The target is a DUF503 domain-containing protein from a Syntrophomonadaceae bacterium.

Target sequence: MLILYGTIEIFMPYSNSLKAKRKIVNSLVDRLRKRVNLSISEVDYHDLWQRSLIGFAIVNSNQKELEKYVTYINDTLFNYFSDIEITAFDYDIISIENN

Starting nanobody, numbered sequentially along its chain: QVQLVESGGGLVQAGGSLRLSCAVSGRNSNPYFMGWFRQAPGKEREFVAGINLDGDITYVADSAKGRFTISRDNAKNSVYLQMDSLKPEDTALYYCAAANPVSRRTVARPEAYKYWGQGTQVTVSS

Predicted structure:
């Protein structure tokens, strides 16, 4: 079985409160969940108004499907979240054998 | 694990044309966003043009608008910069760069690009 996992670090220059940040992060997480069967949540910087680290993981048997999901994540961030900056996006695909 | 190799640079007279190519290889031969940057002697590296994976969204710097066209052929794992109406101020070392991902706010920032080619020299004589 294959696992795509990674993190997305974002900067939100127009976020001026934790409430404003959470609205942006929740919108991003919700849009990705609707289109991709993934585990996703904020994993760091919970108390910062303008930063978030978002972790995600996707299980599949097909590497090409996982690569499509990376493309979809990129496309979603680029097209729908023009008021944020992506400061890091790190991911890998690992193979796990059940022995 | 992306490798970028530029080609197509050279010497050309003002008003002439050149087409730069960037061959993309490695683990990800189709990065989401590709850009061209240039660096003239004594100046900072500056954004020239960028293109997304589908090729339907492009950016061209104001200094090159109407003269340069970026295109992409994912079947050939290549990105192109067509440079027309070249001027002496276009003289620079031209770099291909790749980002996966990039945001619309940062497409012109060199820091958004993880992978870089070695560059190809363009020299425009008056």
């Amino acid at each position: 079985m294959l696992i795509l996992y990674g993190t997305i670090e974002i900067f939100m220059p127009y976020s001026n409160s934790l409430k404003a940040k959470r609205k942006i992060v929740n919108s991003l997480v919700d849009r990705l969940r609707k289109r991709v069967n993934l585990s996703i949540s904020e994993v760091d910087y919970h108390d910062l108004w303008q930063r978030s680290l978002i972790g995600f993981a996707i299980v599949n048997s097909n590497q090409k499907e996982l690569e499509k999901y990376v493309t979809y994540i990129n496309d979603t961030l680029f097209n729908y979240f023009s008021d944020i900056e992506i400061t890091a996006f790190d991911y890998d695909i690992i193979s796990i054998e059940n022995n | 694990q992306v490798q970028l190799v530029e080609s197509g640079g050279g010497l050309v007279q003002a008003g002439g044309s050149l087409r730069l190519s960037c061959a993309v290889s490695g683990r990800n031969s189709n990065p989401y966003f590709m850009g061209w940057f240039r660096q003239a002697p004594g100046k900072e590296r500056e954004f020239v043009a960028g293109i997304n994976l589908d090729g339907d969204i492009t950016y061209v710097a104001d200094s090159a608008k109407g003269r340069f066209t970026i295109s992409r052929d994912n079947a050939k794992n290549s990105v192109y910069l067509q440079m027309d109406s070249l001027k002496p101020e276009d003289t620079a070392l031209y770099y291909c760069a790749a980002a996966n991902p990039v945001s619309r706010r940062t497409v012109a920032r060199p820091e958004a690009y993880k992978y870089w080619g070695q560059g190809t020299q363009v020299t425009v004589s008056s």

Every structure and outcome here is a computed prediction, and none comes from a binding experiment.

## Round 1: Position 57

We begin in the nanobody's CDR2 with Ile57 to Tyr. The isoleucine rests against Phe78, on a target helix. The variant ranks better and becomes the incumbent. Tyrosine keeps that contact, while the binder's Tyr59 loses its own with Phe78. A broad aromatic ring may cover the phenylalanine well in this setting.

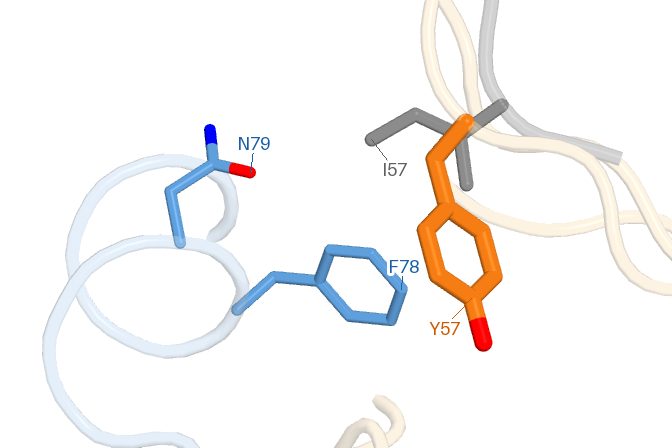
Ile57 to Tyr beside target Phe78 and Asn79, with the old side chain gray, the new one orange and target residues blue. Dashes in these pictures mark polar contacts in a single prediction; only those that persist from model to model count as bonds in the text.

## Round 2: Position 57 again

Next comes Tyr57 to Asn, replacing the ring that lies on target Phe78. This ranks far worse, so tyrosine stays. No reliable pose emerges, and a small polar amide is probably a poor partner for that nonpolar surface.

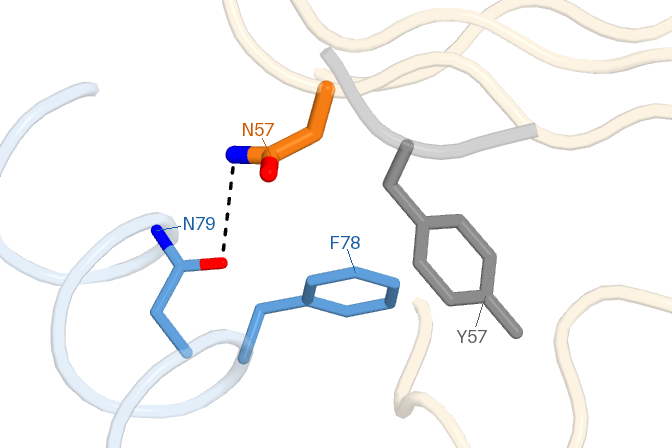
Tyr57 to Asn, with target Phe78 and Asn79.

## Round 3: Positions 53 and 104

Here we pair Leu53 to Tyr with Arg104 to Leu. Leu53 only grazes target Thr71. Arg104, in CDR3, lies against target Phe78 and Ser82 and hydrogen-bonds to Asn79 and the Phe78 backbone. The pair ranks far worse and is dropped. The pose is uncertain. Leucine cannot make arginine's side-chain hydrogen bonds, but this round cannot separate the two mutations.

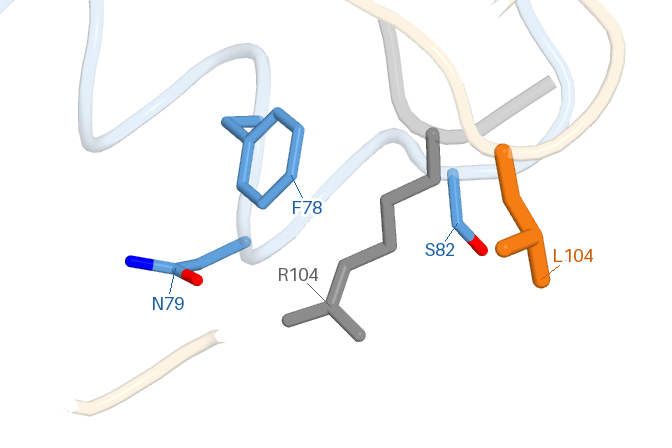
Arg104 to Leu, laid onto the earlier design's pose, with target Phe78, Asn79 and Ser82.

## Round 4: A charge at 57

Tyr57 to Arg again replaces the ring on target Phe78. Against the incumbent, it ranks far worse, with no dependable pose. Taken with asparagine, this suggests that the position needs a largely nonpolar side chain, and that length alone is insufficient.

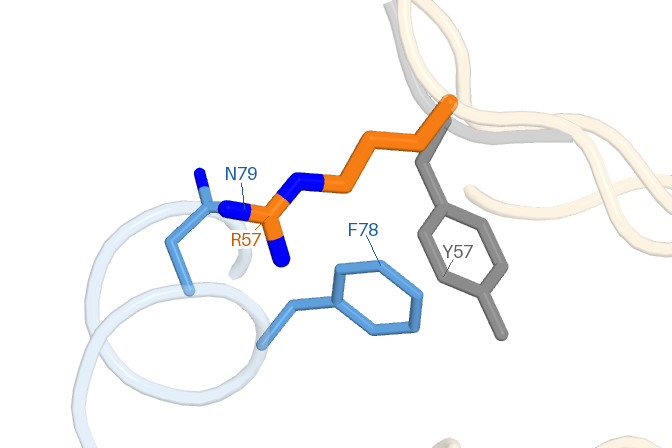
Tyr57 to Arg, laid onto the earlier design's pose, with target Phe78 and Asn79.

## Round 5: Position 33

Moving to CDR1, we try Phe33 to Trp. The phenylalanine is another of the binder's contacts with target Phe78. Tryptophan ranks far worse and leaves the complex unresolved. The larger ring may not fit among the side chains gathered there.

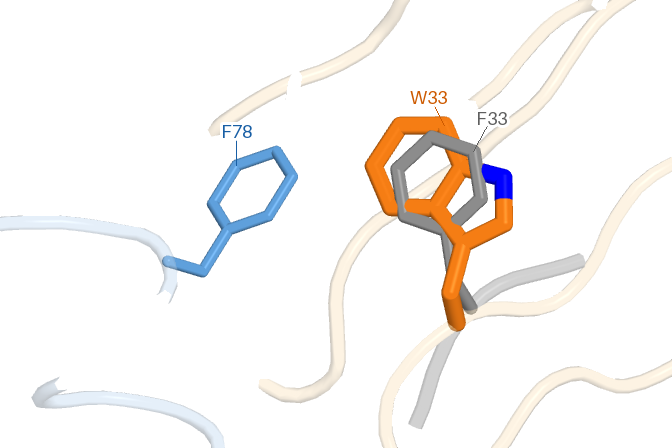
Phe33 to Trp, with target Phe78.

## Round 6: Positions 32 and 103

This round combines Tyr32 to Arg with Ser103 to Thr. Tyr32 lies along target Asn74, Asp75 and Phe78 and hydrogen-bonds to Asp75, while Ser103 bonds to the backbone of target Ile84. The result ranks far worse, without a trustworthy pose. Losing the ring could be responsible, as could adding a methyl group near the target's backbone.

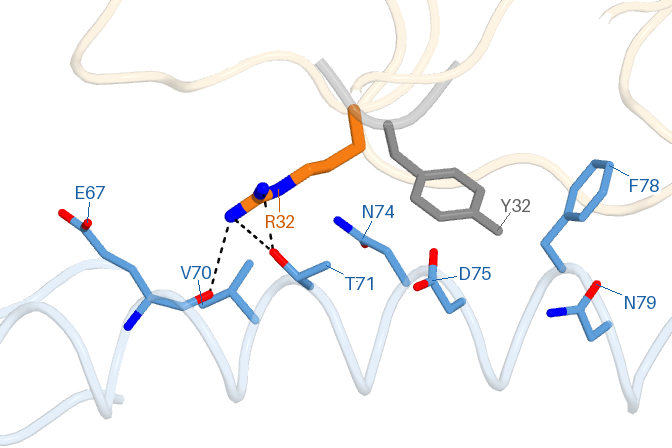
Tyr32 to Arg, with target residues including Glu67, Thr71, Asn74, Asp75 and Phe78.

## Round 7: Another pair at 32 and 103

Now take Tyr32 to Pro with Ser103 to Asn. Again the originals bond to target Asp75 and the Ile84 backbone, respectively. This combination ranks far worse too, and its placement is unclear. Proline removes the phenol and constrains the loop, while asparagine needs more room than serine. Either might matter.

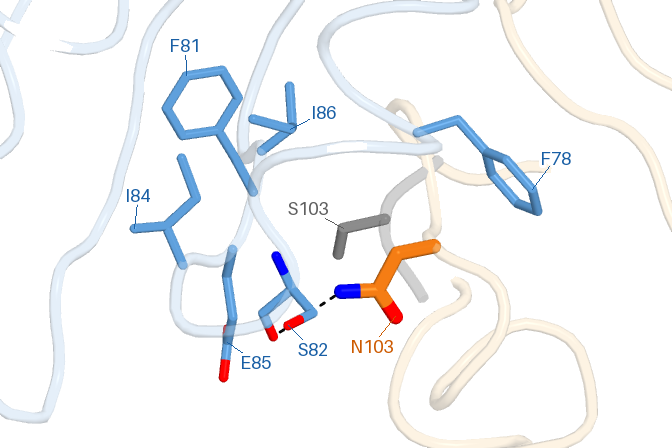
Ser103 to Asn, with target residues including Phe78, Ile84, Glu85 and Ile86.

## Round 8: Positions 32 and 54

The mutations are Tyr32 to Phe and Asp54 to Ser. Both originals sit by target Asp75, the tyrosine hydrogen-bonding to it and the aspartate bringing a like charge close. The variant ranks far worse, and no convincing pose is found. Removing a repulsion would ordinarily help, so the missing hydroxyl is a suspect, though neither change is tested alone.

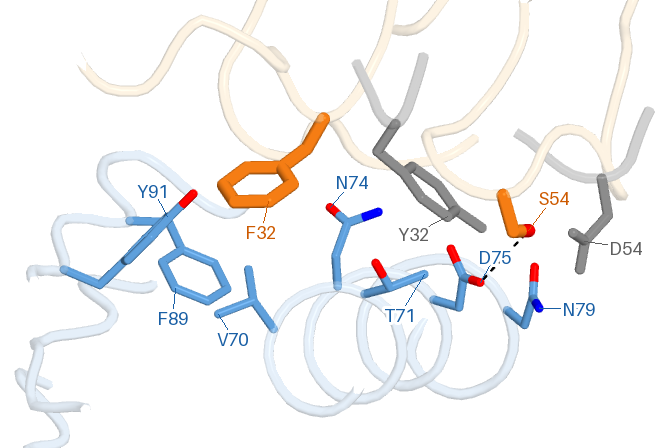
Tyr32 to Phe and Asp54 to Ser, with target residues including Thr71, Asn74 and Asp75.

## Round 9: Positions 33 and 52

Consider Phe33 to Met together with Asn52 to Leu. Phe33 presses on target Phe78, which Asn52 only brushes. Together they rank far worse, with no settled pose. Both new side chains are nonpolar, so shape may matter here as much as hydrophobicity.

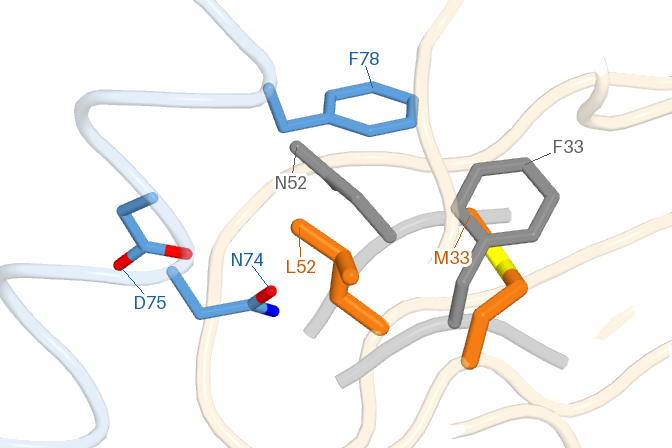
Phe33 to Met and Asn52 to Leu, with target Asn74, Asp75 and Phe78.

## Round 10: Position 101

In CDR3 we try Pro101 to Phe. The proline sits against Ile86 and Phe89 on a target strand. The mutation ranks worse and is set aside. A ring would seem to suit those nonpolar neighbors, and without a reliable pose the contacts offer no explanation.

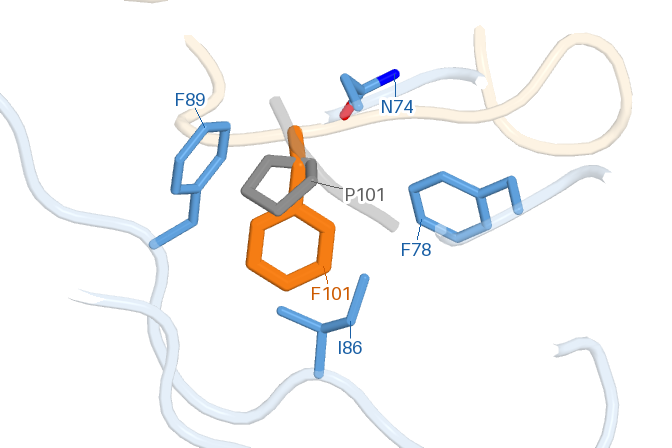
Pro101 to Phe, with target Asn74, Phe78, Ile86 and Phe89.

## Round 11: Position 106

Thr106 to Arg changes a residue that leans on target Glu85. Arginine ranks worse, and its pose is uncertain. Opposite charges could attract, but the long side chain may be badly placed to form a salt bridge.

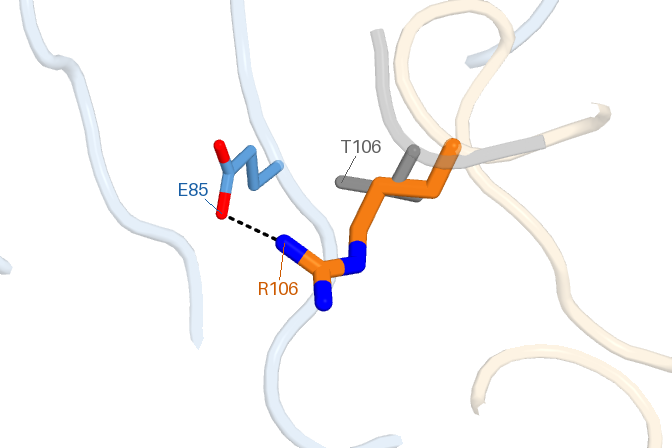
Thr106 to Arg, with target Glu85.

## Round 12: Positions 32 and 101

We combine Tyr32 to Asn with Pro101 to Lys. The tyrosine contacts the target helix around Asp75, and the proline touches strand residues Ile86 and Phe89. The double mutant ranks far worse and cannot be placed with confidence. Plausibly, it gives up helix packing while putting a charge against a nonpolar patch.

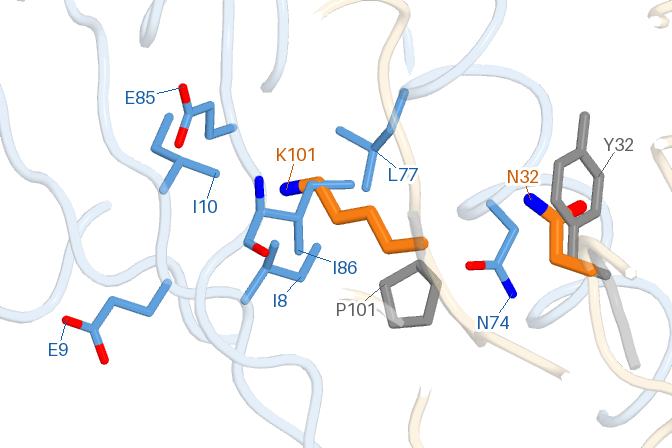
Tyr32 to Asn and Pro101 to Lys, laid onto the earlier design's pose, with target residues including Asn74, Leu77, Glu85 and Ile86.

## Round 13: Positions 59 and 101

Next are Tyr59 to Leu and Pro101 to Tyr. Tyr59 has no persistent target contact in the incumbent, while Pro101 meets target Ile86 and Phe89. This pair ranks better, and both mutations carry forward.

Tyr101 keeps proline's partners and reaches target Ala88, while Leu59 makes no lasting contact. Binder Ser103 gains packing on target Glu85 and a hydrogen bond to the Ile86 backbone, although binder Asn100 loses its bond to target Asn74. Fuller coverage of the strand may explain the gain. But phenylalanine at 101 ranked worse alone, so the change at 59 could matter too.

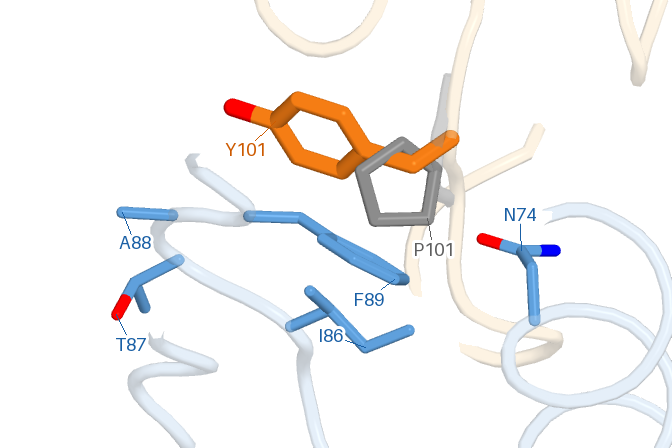
Pro101 to Tyr, with target Asn74, Ile86, Thr87, Ala88 and Phe89.

## Round 14: Positions 57 and 105

Tyr57 to Ile restores the starting residue beside target Phe78, and comes with Arg105 to Leu. Arg105 lies across target Pro13, Tyr14 and Ser82 through Glu85, with a hydrogen bond to Tyr14 and a salt bridge to Glu85. The variant ranks far better and takes over as incumbent.

Leu105 gives up those polar bonds and the Ser82 contact but keeps the remaining packing. Ile57 now touches target Asp75, Phe78 and Asn79. Binder Tyr32 shifts from target Phe78 to Thr71 and gains a bond to the Asp75 backbone. Binder Asn52 also bonds to Asp75, while Arg104 lets go of target Asn79. Leucine may suit the partly nonpolar patch, or the helix contacts may fit better. Neither mutation can take the credit alone.

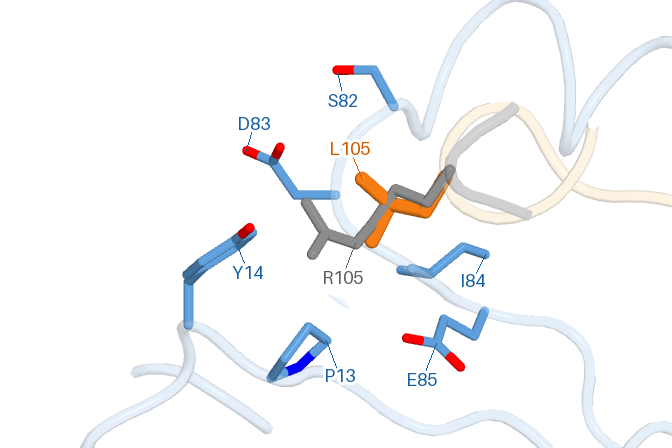
Arg105 to Leu, with target Pro13, Tyr14 and Ser82 through Glu85.

## Round 15: The hydroxyl at 101

Tyr101 to Phe removes a hydroxyl. In the incumbent, the tyrosine covers target Ile86 through Phe89 and hydrogen-bonds to the Thr87 backbone. The two designs rank about the same, so tyrosine stays. Phenylalanine keeps the packing without the bond, suggesting that the ring does most of the work here. Its poorer showing in round 10 probably reflects the different surrounding sequence.

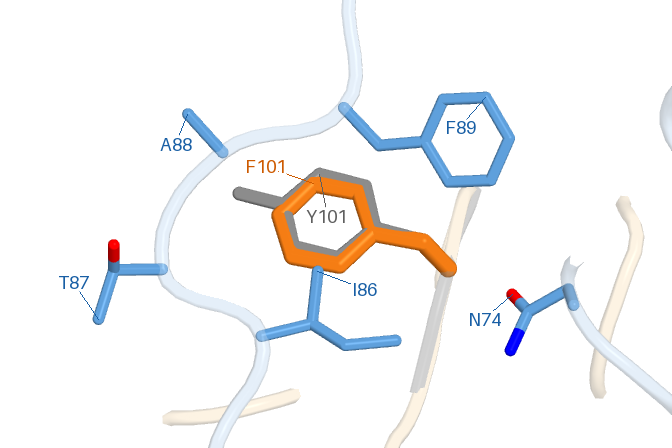
Tyr101 to Phe, with target Asn74 and Ile86 through Phe89.

## Round 16: Position 104

Now Arg104 to Leu is tried by itself. The arginine touches target Phe78 and Ser82 and hydrogen-bonds to the Phe78 backbone. Leucine ranks far worse. It retains both packing partners but loses the bond, which points to that polar contact as important. This mutation could also account for round 3, leaving the effect of tyrosine at 53 unknown.

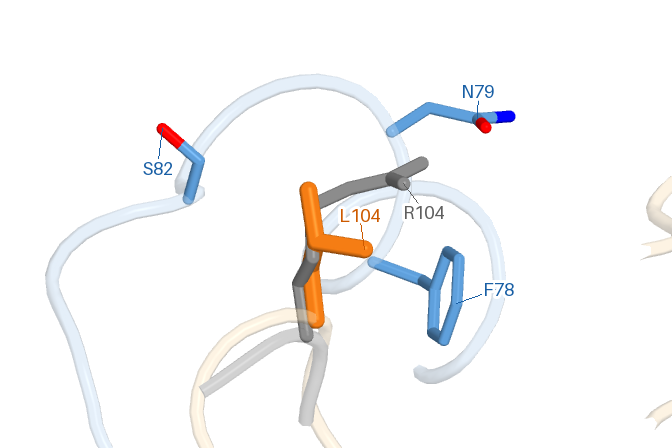
Arg104 to Leu, with target Phe78, Asn79 and Ser82.

## Round 17: Position 102

Val102 to Ala shortens a side chain that touches target Phe78, at a position whose backbone bonds to target Asn74. Alanine ranks better, giving us a new incumbent. Both interactions survive, while binder Leu105 loses contact with target Glu85. The contacts do not explain the gain, though a smaller side chain might ease crowding.

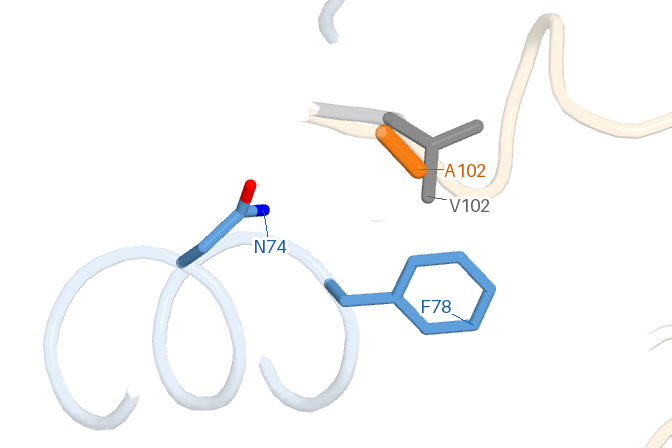
Val102 to Ala, with target Asn74 and Phe78.

## Round 18: Positions 32 and 100

Here Tyr32 to Arg comes with Asn100 to Thr. Tyr32 lies on target Thr71, Asn74 and Asp75, bonding to the side chain and backbone of Asp75. Asn100 just skims target Asn74. The pair ranks worse, and the incumbent holds.

Arg32 turns toward target Glu67, forming a salt bridge and a backbone hydrogen bond. It also touches target Val70 and Thr71 and bonds to Thr71 and Tyr91. Thr100 has no stable contact. The new interactions may not make up for leaving Asp75, although threonine could share the blame.

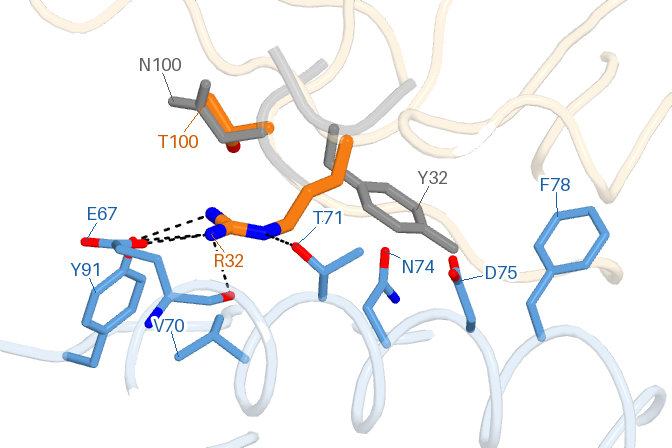
Tyr32 to Arg and Asn100 to Thr, with target residues including Glu67, Thr71, Asn74, Asp75 and Tyr91.

## Round 19: Position 105

Leu105 to Ile alters the branching of a side chain now resting on target Pro13 and Ile84. The ranking is essentially unchanged, and leucine stays. Isoleucine touches target Asp83 and Glu85 instead, suggesting some freedom in how this position packs.

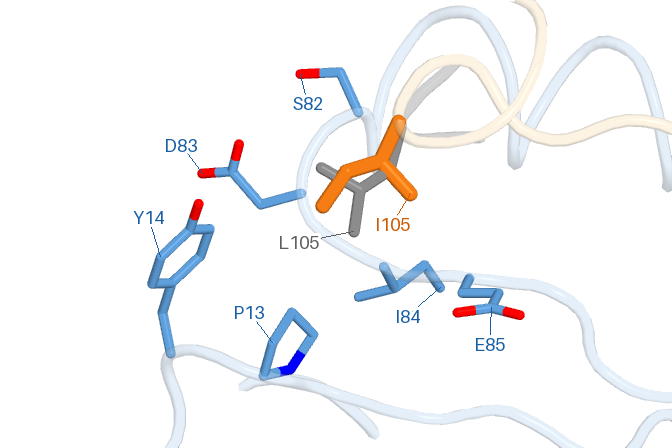
Leu105 to Ile, with target Pro13, Tyr14 and Ser82 through Glu85.

## What the predictions favor

The best design is the one from round 17, which ranks far better than the start and has a confidently predicted interface. It carries Tyr59 to Leu, Pro101 to Tyr, Val102 to Ala and Arg105 to Leu, with position 57 back at isoleucine.

Final sequence: QVQLVESGGGLVQAGGSLRLSCAVSGRNSNPYFMGWFRQAPGKEREFVAGINLDGDITLVADSAKGRFTISRDNAKNSVYLQMDSLKPEDTALYYCAAANYASRLTVARPEAYKYWGQGTQVTVSS

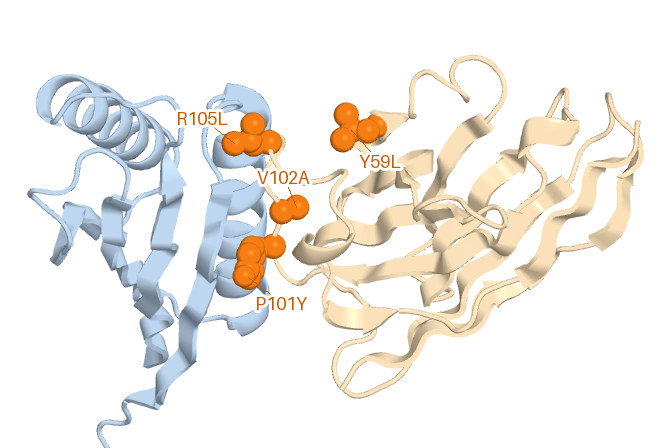
The whole final complex, with the target pale blue, the binder pale orange and side chains that differ from the start as orange spheres.

The predictions favor a binder that surrounds target Phe78 with well-fitted, mostly nonpolar side chains: Phe33, Ile57, Leu59, Val107 and a small alanine at 102. Tyrosine also serves at 57. Polar contacts along the same helix come from the binder's Arg104, bonded to the Phe78 backbone, and from Tyr32 and Asn52, bonded to target Asp75. Every variant replacing Tyr32 ranks worse or far worse, though each carries a second mutation.

Along the target strand from Ile86 to Phe89, the favored arrangement has an aromatic ring at binder position 101, whose hydroxyl appears optional, and Ser103 bonded to the target backbone. Leucine or isoleucine serves at 105, with no need for a salt bridge to target Glu85.

The predictions argue against asparagine or arginine at 57, tryptophan at 33, leucine at 104 and arginine at 106. On this target, they favor close packing and well-placed hydrogen bonds over simply adding positive charge near its acidic residues.